Nanobody variants against a Porphyromonas lipocalin family protein

The target is a lipocalin family protein from Porphyromonas, with the sequence: MVGQWIQTWSTNDYEIGKDEWKPTPEKAKYSYIFRADGNWKVTVEVEGIGSSRSSGTYQFDGKKLTIVNGGTVGIKGTFEVEPLWDNDNELLEIKLKGIDSKIGYIFLKL

The starting nanobody, numbered sequentially rather than by an antibody scheme, is: DVQLVESGGGLVQPGGSLRLSCAASGFTSSIIYWSWFRQAPGKEREFIGAIAVGNGNLYYAVSEKGRFTISRDNSKNTLYLQMNSLRPEDTAVYYCAAFLLINDGGIKEKNWYWGQGTLVTVSS

Computed backbone of the complex, before any changes:
């Protein structure tokens, strides 16, 4: 989980019969940093408007990601992590599946 | 330098089918997502679907799933959009787009690269 990621896709209807994935808007960038000390942050940049940040703590056991979000933007809650693409045990693209929600995200490692 | 060139647009009757092509050239970085979008007159650009080049995973907008199919031919470096059961509401300029990560000053930056578009008109 440690490293830099961007959000490429999201959905609010994960697993209710149809998955509708929406791309991150072209002029927006959601950048996440997960540190080995258990801290994370997100920077949301919107071209021509500005940026917002949130941070908090996380736990990751290799399957389940738990996010405590101290701010107003970015992910929060508990997710099952599904690797979509990896190379030599390095996660390159992952799906975050909300455990108690229908929210899903696709993250791409930088 | 880098190019995405769409082709295959034209006039088709309602209920008809059309296959669009997008040829890529000059890309030095690997394309991560290769996508189709469209823009009808007076509307915002709308996502149709994408293929993740590295693993072949497909992402579709729900409204287009079942009528439109994305595929590619690696030997021709070409992306396709097969459109079936066309309706007048599908009239739009169809764009091919490529998503890449570009290393600029030691920081990877996301970048969408767009073709010029090909017009599809669905009318009797």
């Amino acid at each position: 989980m440690v490293g830099q990621w961007i959000q490429t896709w999201s959905t609010n209807d994960y697993e209710i019969g149809k998955d509708e994935w929406k791309p991150t808007p072209e002029k927006a960038k959601y950048s996440y940093i997960f540190r080995a000390d258990g801290n994370w942050k997100v920077t949301v940049e919107v071209e021509g408007i500005g940026s917002s940040r949130s941070s908090g703590t996380y736990q990751f056991d290799g399957k389940k990601l738990t996010i405590v979000n101290g701010g107003t933007v970015g992910i929060k809650g508990t997710f099952e992590v599904e690797p979509l693409w990896d190379n030599d045990n390095e996660l390159l693209e992952i799906k975050l599946k909300g455990i108690d929600s229908k929210i899903g995200y696709i993250f791409l490692k930088l | 330098d880098v190019q995405l060139v769409e082709s295959g647009g034209g006039l088709v009757q309602p209920g008809g089918s059309l296959r669009l092509s997008c040829a890529a050239s000059g890309f030095t970085s690997s394309i991560i997502y290769w996508s189709w979008f469209r823009q009808a007159p007076g509307k915002e650009r709308e996502f149709i679907g994408a293929i993740a080049v590295g693993n072949g995973n497909l992402y579709y907008a729900v409204s287009e799933k079942g009528r439109f199919t994305i595929s590619r031919d690696n030997s021709k470096n070409t992306l396709y959009l097969q459109m079936n059961s066309l309706r007048p509401e599908d009239t739009a300029v169809y764009y091919c787009a490529a998503f890449l990560l570009i290393n600029d000053g030691g920081i990877k930056e996301k970048n969408w690269y767009w073709g010029q578009g090909t017009l599809v008109t669905v009318s009797s």

All structures and binding outcomes here are computational estimates, and none has been measured.

The first variant is Y59F+F99L. In the starting template, Y59 of CDR2 lies against target W21 and I106 and hydrogen bonds to target E93, while F99 of CDR3 touches target I6. With this pair, predicted binding comes out far weaker, and the template is unchanged. The model cannot place the variant reliably, so there are no new contacts to interpret. The missing hydroxyl at 59, the missing ring at 99, or both could be responsible.

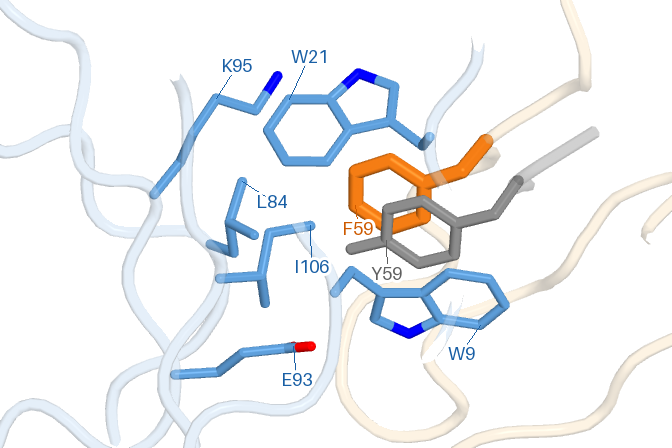
Y59F is shown with the old side chain in gray, the new one in orange, and target W9, W21, L84, E93, K95 and I106 in blue. Throughout, dashed lines are the polar contacts of just the one model drawn; the discussion ignores those that don't recur across predictions.

G54R+K110W changes two loops. G54 in CDR2 only grazes target W85, while K110 in CDR3 rests on target K29 and hydrogen bonds to the backbone of target E26 and A28. The pair seems to help predicted binding greatly and becomes the template. R54 leans on target W85, and W110 contacts target I6, K29 and L110, with a backbone hydrogen bond to K29. Binder K108 gains a bond to the target L110 backbone, although binder N55 and Y59 lose theirs to target E93. Covering a nonpolar patch with an indole is a plausible source of the gain, but this variant does not separate the two mutations.

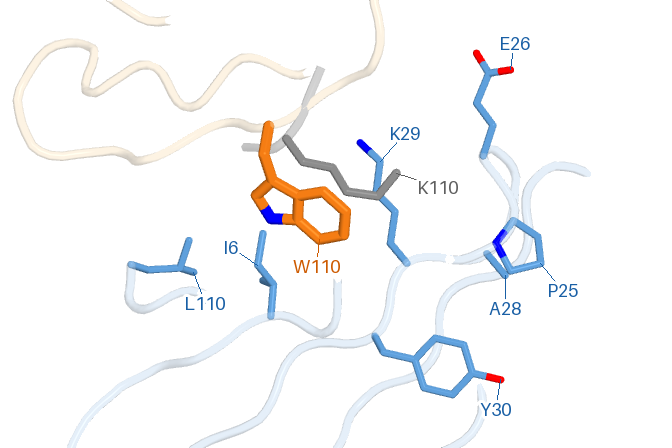
K110W is shown with target I6, P25, E26, A28, K29, Y30 and L110.

R54V replaces the arginine lying against target W85 with a short, uncharged side chain. After this mutation, predicted affinity will probably stay put, and the template keeps R54. Valine reaches the same tryptophan, and binder Y60 gains a backbone hydrogen bond with target W21. In this template, the contact apparently needs neither length nor charge.

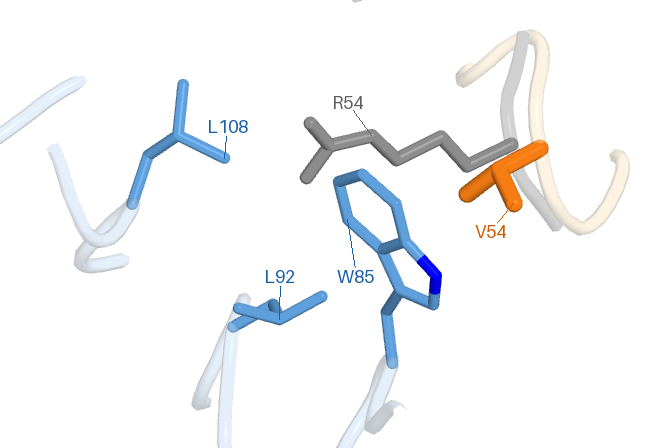
R54V is shown beside target W85, L92 and L108.

W112F shrinks a CDR3 aromatic that sits against target W9 and E26. The modelled interface is likely worse than the template's, so W112 stays. Phenylalanine loses target W9 and only brushes E26, and binder N55 loses a hydrogen bond to the target L84 backbone. A single ring seems too small to span what the indole covers.

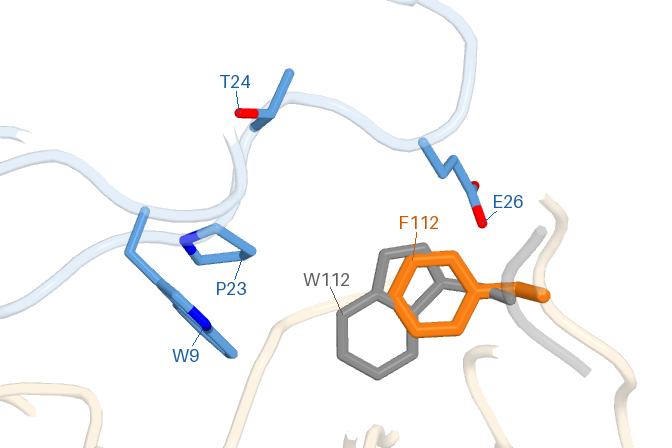
W112F is shown with target W9, P23, T24 and E26.

K108T alters a CDR3 lysine that touches target L110 and hydrogen bonds to its backbone. With threonine, predicted binding comes out about equal to that of the template, which keeps K108. The hydrogen bond goes but the contact remains, and binder L101 now reaches target L108. Either the bond is worth little, as is common for exposed lysines, or the added contact offsets it.

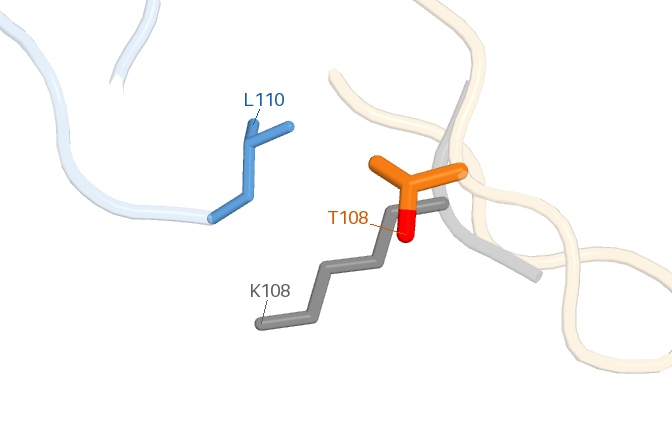
K108T is shown next to target L110.

A52N puts an amide at a CDR2 position where alanine has no consistent contact with the target. The mutation seems to help predicted binding and joins the template. N52 hydrogen bonds to target E93. Nearby, binder R54 leaves target W85 for L92 and forms backbone hydrogen bonds with target N87, while binder N55 loses its bond to target L84. An amide donor suits a carboxylate, and the gain probably reflects both that bond and the resettled loop.

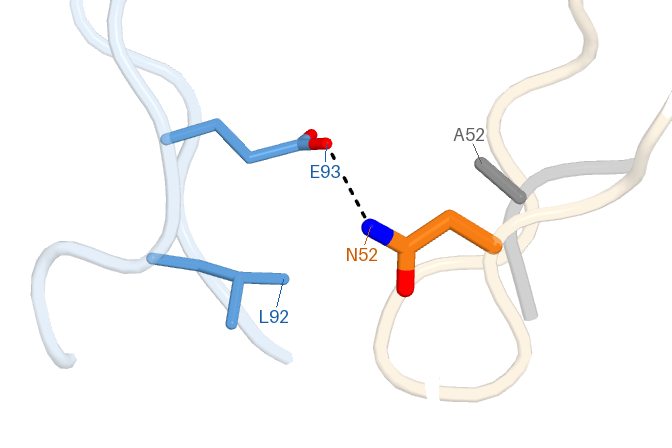
A52N is shown with target L92 and E93.

Y33W enlarges a CDR1 tyrosine that nestles against target T8, W9 and E93 and hydrogen bonds to T8 and E93. With this change, affinity is expected to drop sharply, and Y33 stays. Tryptophan touches the same residues plus target L108 and still bonds to E93, but not to T8. Binder Y60 and N111 also lose their bonds to target W21 and K29, respectively. The larger ring may both miss a polar partner and nudge the rest of the nanobody out of position.

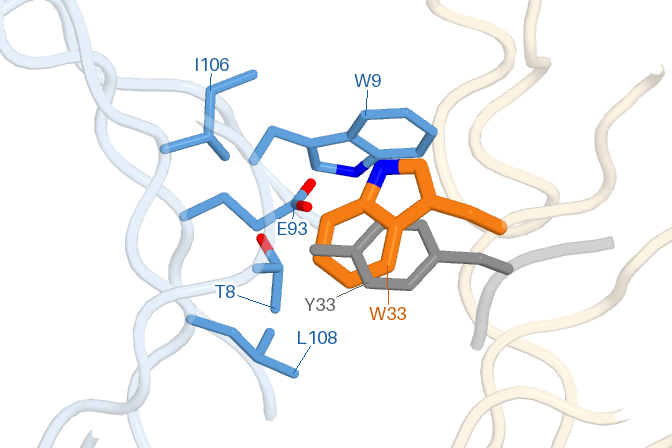
Y33W is shown among target T8, W9, E93, I106 and L108.

R54K exchanges one positive residue for another. In the current template, R54 forms a salt bridge with target D86, makes backbone hydrogen bonds with target N87 and rests on target L92. The modelled interface is likely equal to the template's, and R54 is retained. Lysine keeps the N87 and L92 contacts without the salt bridge, which suggests that this charge pair adds little.

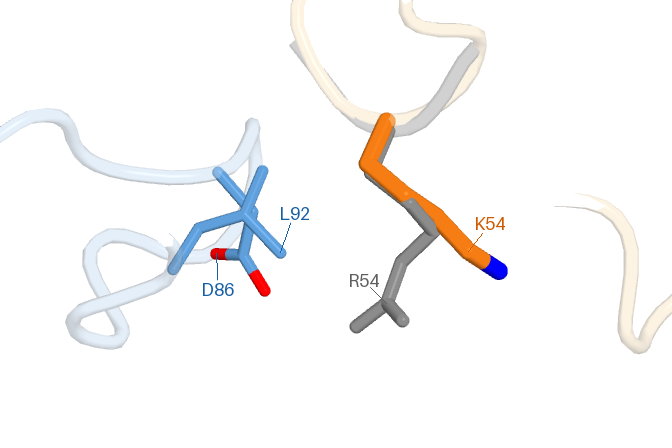
R54K is shown near target D86 and L92.

W34H changes a CDR1 residue that makes no lasting contact with the target. With histidine, predicted binding comes out stronger, and the mutation is carried forward. H34 makes no lasting contact either, but its neighbor Y33 gains a hydrogen bond to target W9. Direct contacts do not explain the result, though the smaller side chain may let CDR1 present Y33 more favorably.

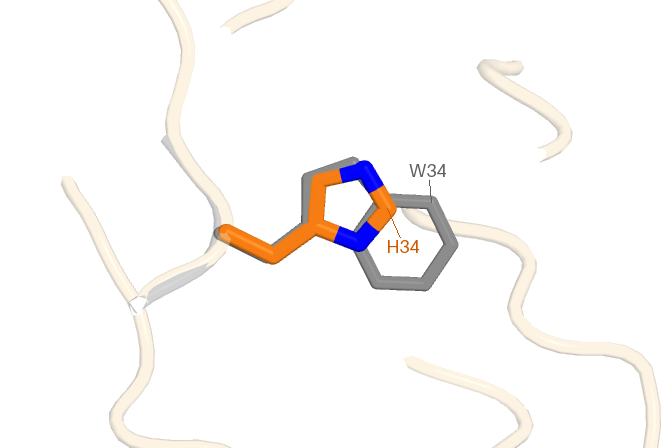
W34H is shown with no target residue close enough to draw.

W110F trims the CDR3 indole that covers target I6, K29, S31 and L110, at a position with a backbone hydrogen bond to K29. The mutation seems to hurt predicted binding badly and is not kept. Phenylalanine holds on to I6, K29 and the backbone bond but no longer reaches S31 or L110 of the target. Over in CDR2, R54 loses target N87 and L92. The patch appears to need the full breadth of tryptophan, perhaps also to steady the overall pose.

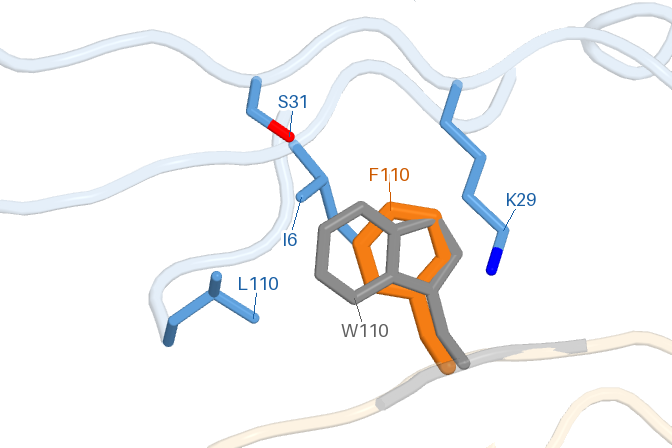
W110F is shown with target I6, K29, S31 and L110.

I32M+F99P alters I32 of CDR1, which touches target L108, and F99 of CDR3, which lies on target I6 and T8. With both in place, affinity is expected to fall steeply, so the template stands. M32 still meets L108, whereas P99 has no stable contact, and the hydrogen bonds from binder Y33 to target W9 and from binder W110 to target K29 disappear. Proline is the likelier cause, since it removes an aromatic ring and constrains the backbone, but neither mutation is tested alone.

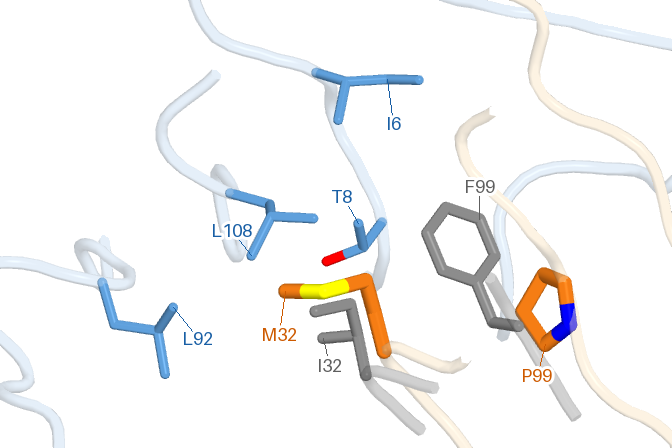
I32M+F99P is shown with target I6, T8, L92 and L108.

Y59M+W112M replaces two aromatics with flexible side chains. Y59 now contacts target W9, W21 and I106 and hydrogen bonds to target E93, and W112 spans target W9 and E26. The modelled interface is likely worse than the template's, and neither mutation is kept. M59 preserves the three nonpolar contacts without the hydrogen bond, while M112 retains only E26. Binder R45 also loses its salt bridge to target E26. Losing W9 from position 112 echoes W112F, although M59 may share the cost.

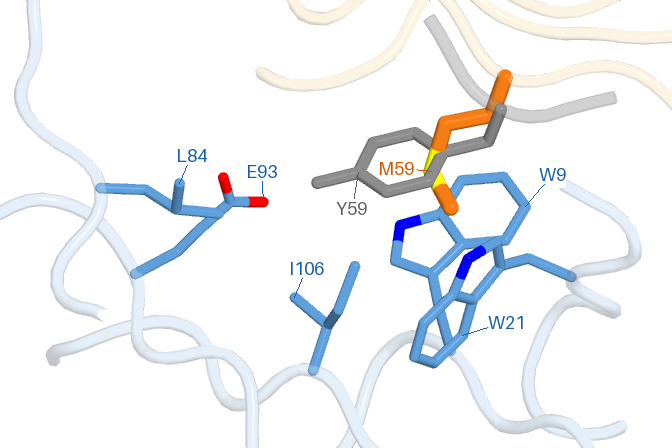
Y59M is shown with target W9, W21, L84, E93 and I106.

L101F adds bulk to a CDR3 leucine that touches target L110. With phenylalanine, predicted binding comes out far weaker, and L101 stays. The ring meets the same residue and gains no partner. Elsewhere, binder R45 loses its salt bridge to target E26, binder W114 no longer lies against E26, and binder R54 loses a backbone bond with target N87. The local contact does not explain the drop, but the scattered losses suggest that the extra bulk shifts the nanobody.

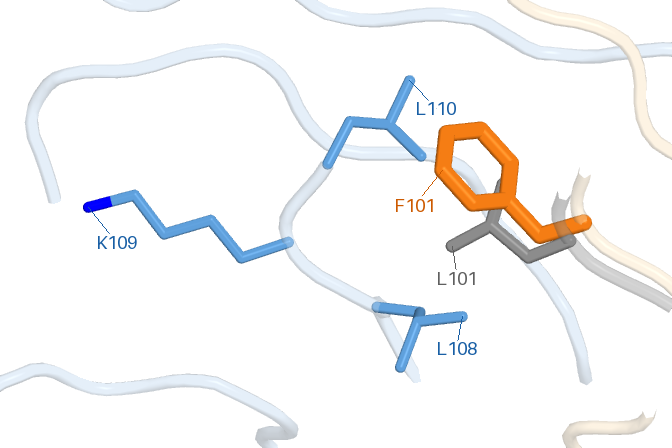
L101F is shown beside target L108, K109 and L110.

Y33F removes the hydroxyl from a tyrosine that now both touches and hydrogen bonds to target T8, W9 and E93. This seems to hurt predicted binding severely, and the template is unchanged. The ring remains on T8 and W9, but all three hydrogen bonds vanish, and binder R54 moves from target N87 and L92 back to W85. The hydroxyl's polar network is probably central to this position.

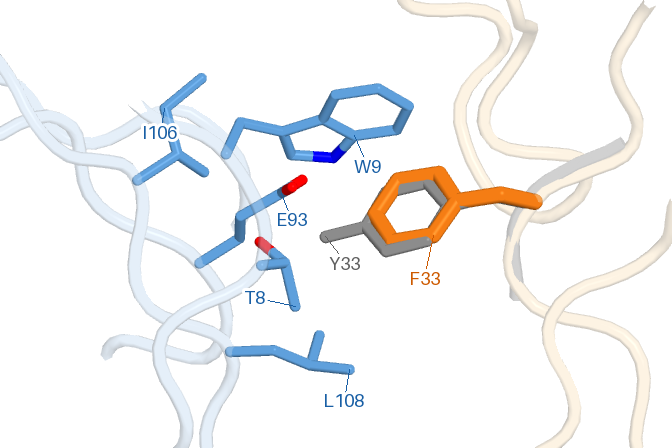
Y33F is shown with target T8, W9, E93, I106 and L108.

Y33R replaces the same tyrosine, with its bonds to target T8, W9 and E93, by a long, positive hydrogen bond donor. In this case predicted affinity will probably decrease greatly, and Y33 again stays. No dependable bound arrangement emerges. Arginine could in principle pair with E93, but together with Y33W and Y33F, the result suggests a site that needs both tyrosine's ring size and its hydroxyl.

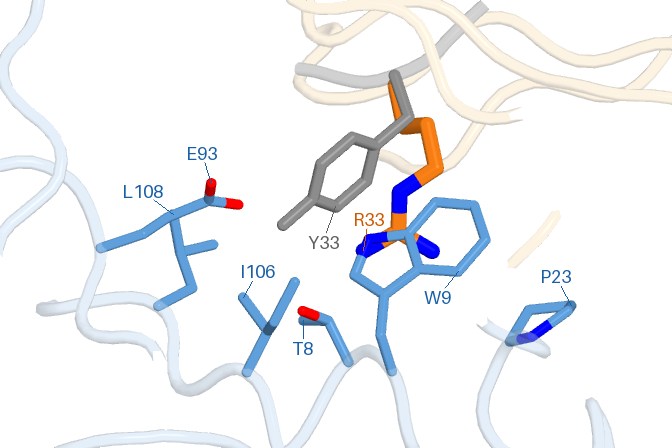
Y33R is shown with target T8, W9, P23, E93, I106 and L108.

W110Y+W112Y swaps two CDR3 tryptophans, the first covering target I6, K29, S31 and L110 and the second target W9 and E26. The modelled interface is likely far worse than that of the template, which keeps both. Y110 touches only I6 and K29 and loses the backbone bond to K29, while Y112 merely skims target P23 and E26. The share of each is unknown, but both lose reach, much as phenylalanine does at these positions.

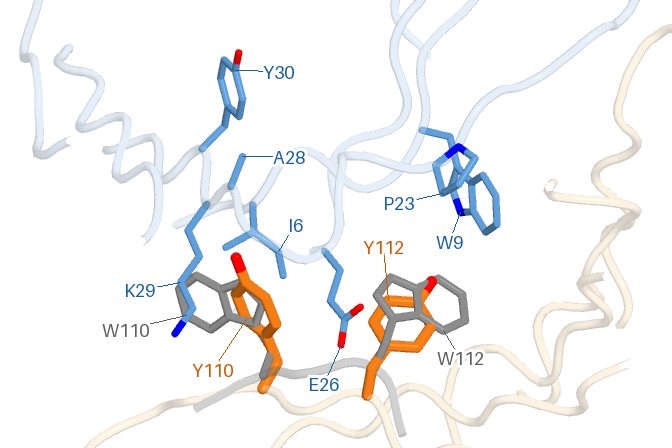
W110Y+W112Y is shown with target I6, W9, P23, E26, A28, K29 and Y30.

N111Y changes the residue between those tryptophans, an asparagine that hydrogen bonds to target K29. With tyrosine, predicted binding comes out about level with the template, and N111 remains. Y111 finds no regular partner, and the salt bridge from binder R45 to target E26 is lost as well. Both polar links appear dispensable, perhaps because water competes for them.

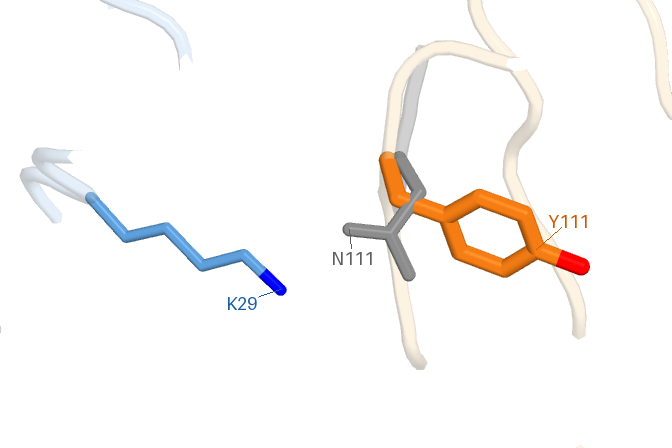
N111Y is shown next to target K29.

N52V puts a branched, nonpolar side chain where asparagine hydrogen bonds to target E93. The mutation seems to hurt predicted binding and is not adopted. Valine makes only glancing contact with E93, and binder R54 gives up its bonds to target N87 and returns to W85. This roughly reverses the changes seen with A52N and supports the idea that position 52 needs a donor more than added volume.

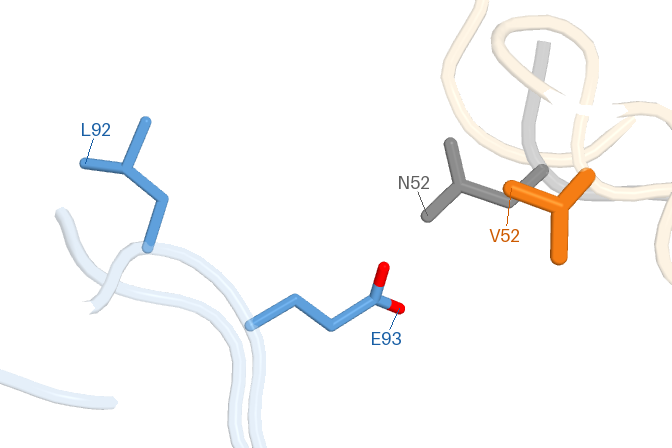
N52V is shown with target L92 and E93.

Y59F, this time alone, removes the hydroxyl that bonds to target E93 from a ring lying on target W9, W21 and I106. The modelled interface is likely on a par with the template's, and Y59 is kept. Phenylalanine retains all three ring contacts, so the hydroxyl seems to matter little. This points toward F99L as the cause of the drop with Y59F+F99L, although that variant has a different template.

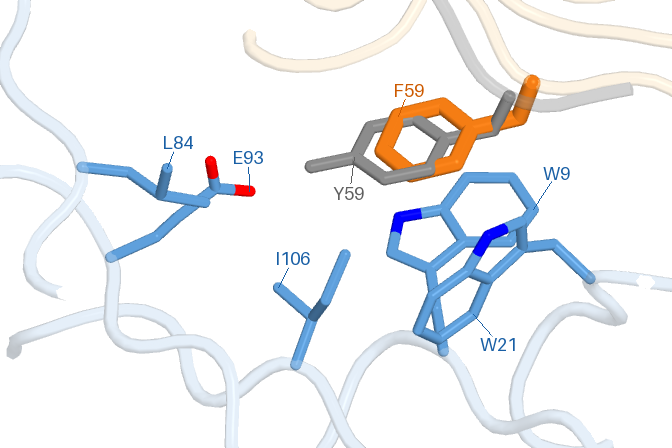
Y59F is shown with target W9, W21, L84, E93 and I106.

The best design overall is W34H+A52N+G54R+K110W, which is predicted to bind far better than the starting nanobody and has a confidently modelled interface. Its sequence is: DVQLVESGGGLVQPGGSLRLSCAASGFTSSIIYHSWFRQAPGKEREFIGAINVRNGNLYYAVSEKGRFTISRDNSKNTLYLQMNSLRPEDTAVYYCAAFLLINDGGIKEWNWYWGQGTLVTVSS

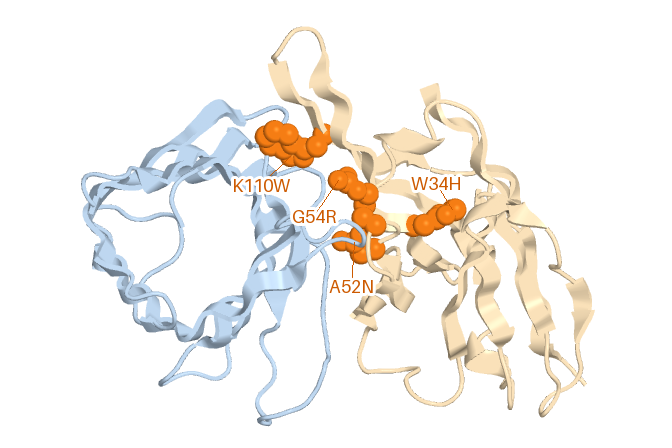
The whole final complex is shown with the target in pale blue, the binder in pale orange and the side chains that differ from the start as orange spheres.

The predictions favor a binder that lays aromatic side chains across the target's strands and offers hydrogen bond donors to target E93. Position 33 calls for tyrosine, whose ring and hydroxyl engage target T8, W9 and E93, and position 52 does better with asparagine than with alanine or valine. In CDR3, tryptophan is preferred at 110, over target I6, K29, S31 and L110, and at 112, against target W9 and E26. Leucine is favored over phenylalanine at 101, and phenylalanine at 99 is probably worth keeping, though that evidence comes only from paired mutations. Histidine is favored over tryptophan at 34, apparently through an indirect effect.

The predictions leave more freedom at binder position 59, where tyrosine and phenylalanine serve about equally, and at 54, 108 and 111, where the single replacements tried make little difference. They argue against replacing Y33, shrinking the tryptophans at 110 and 112, removing the donor at 52, adding a ring at 101 or giving up the aromatic at 99.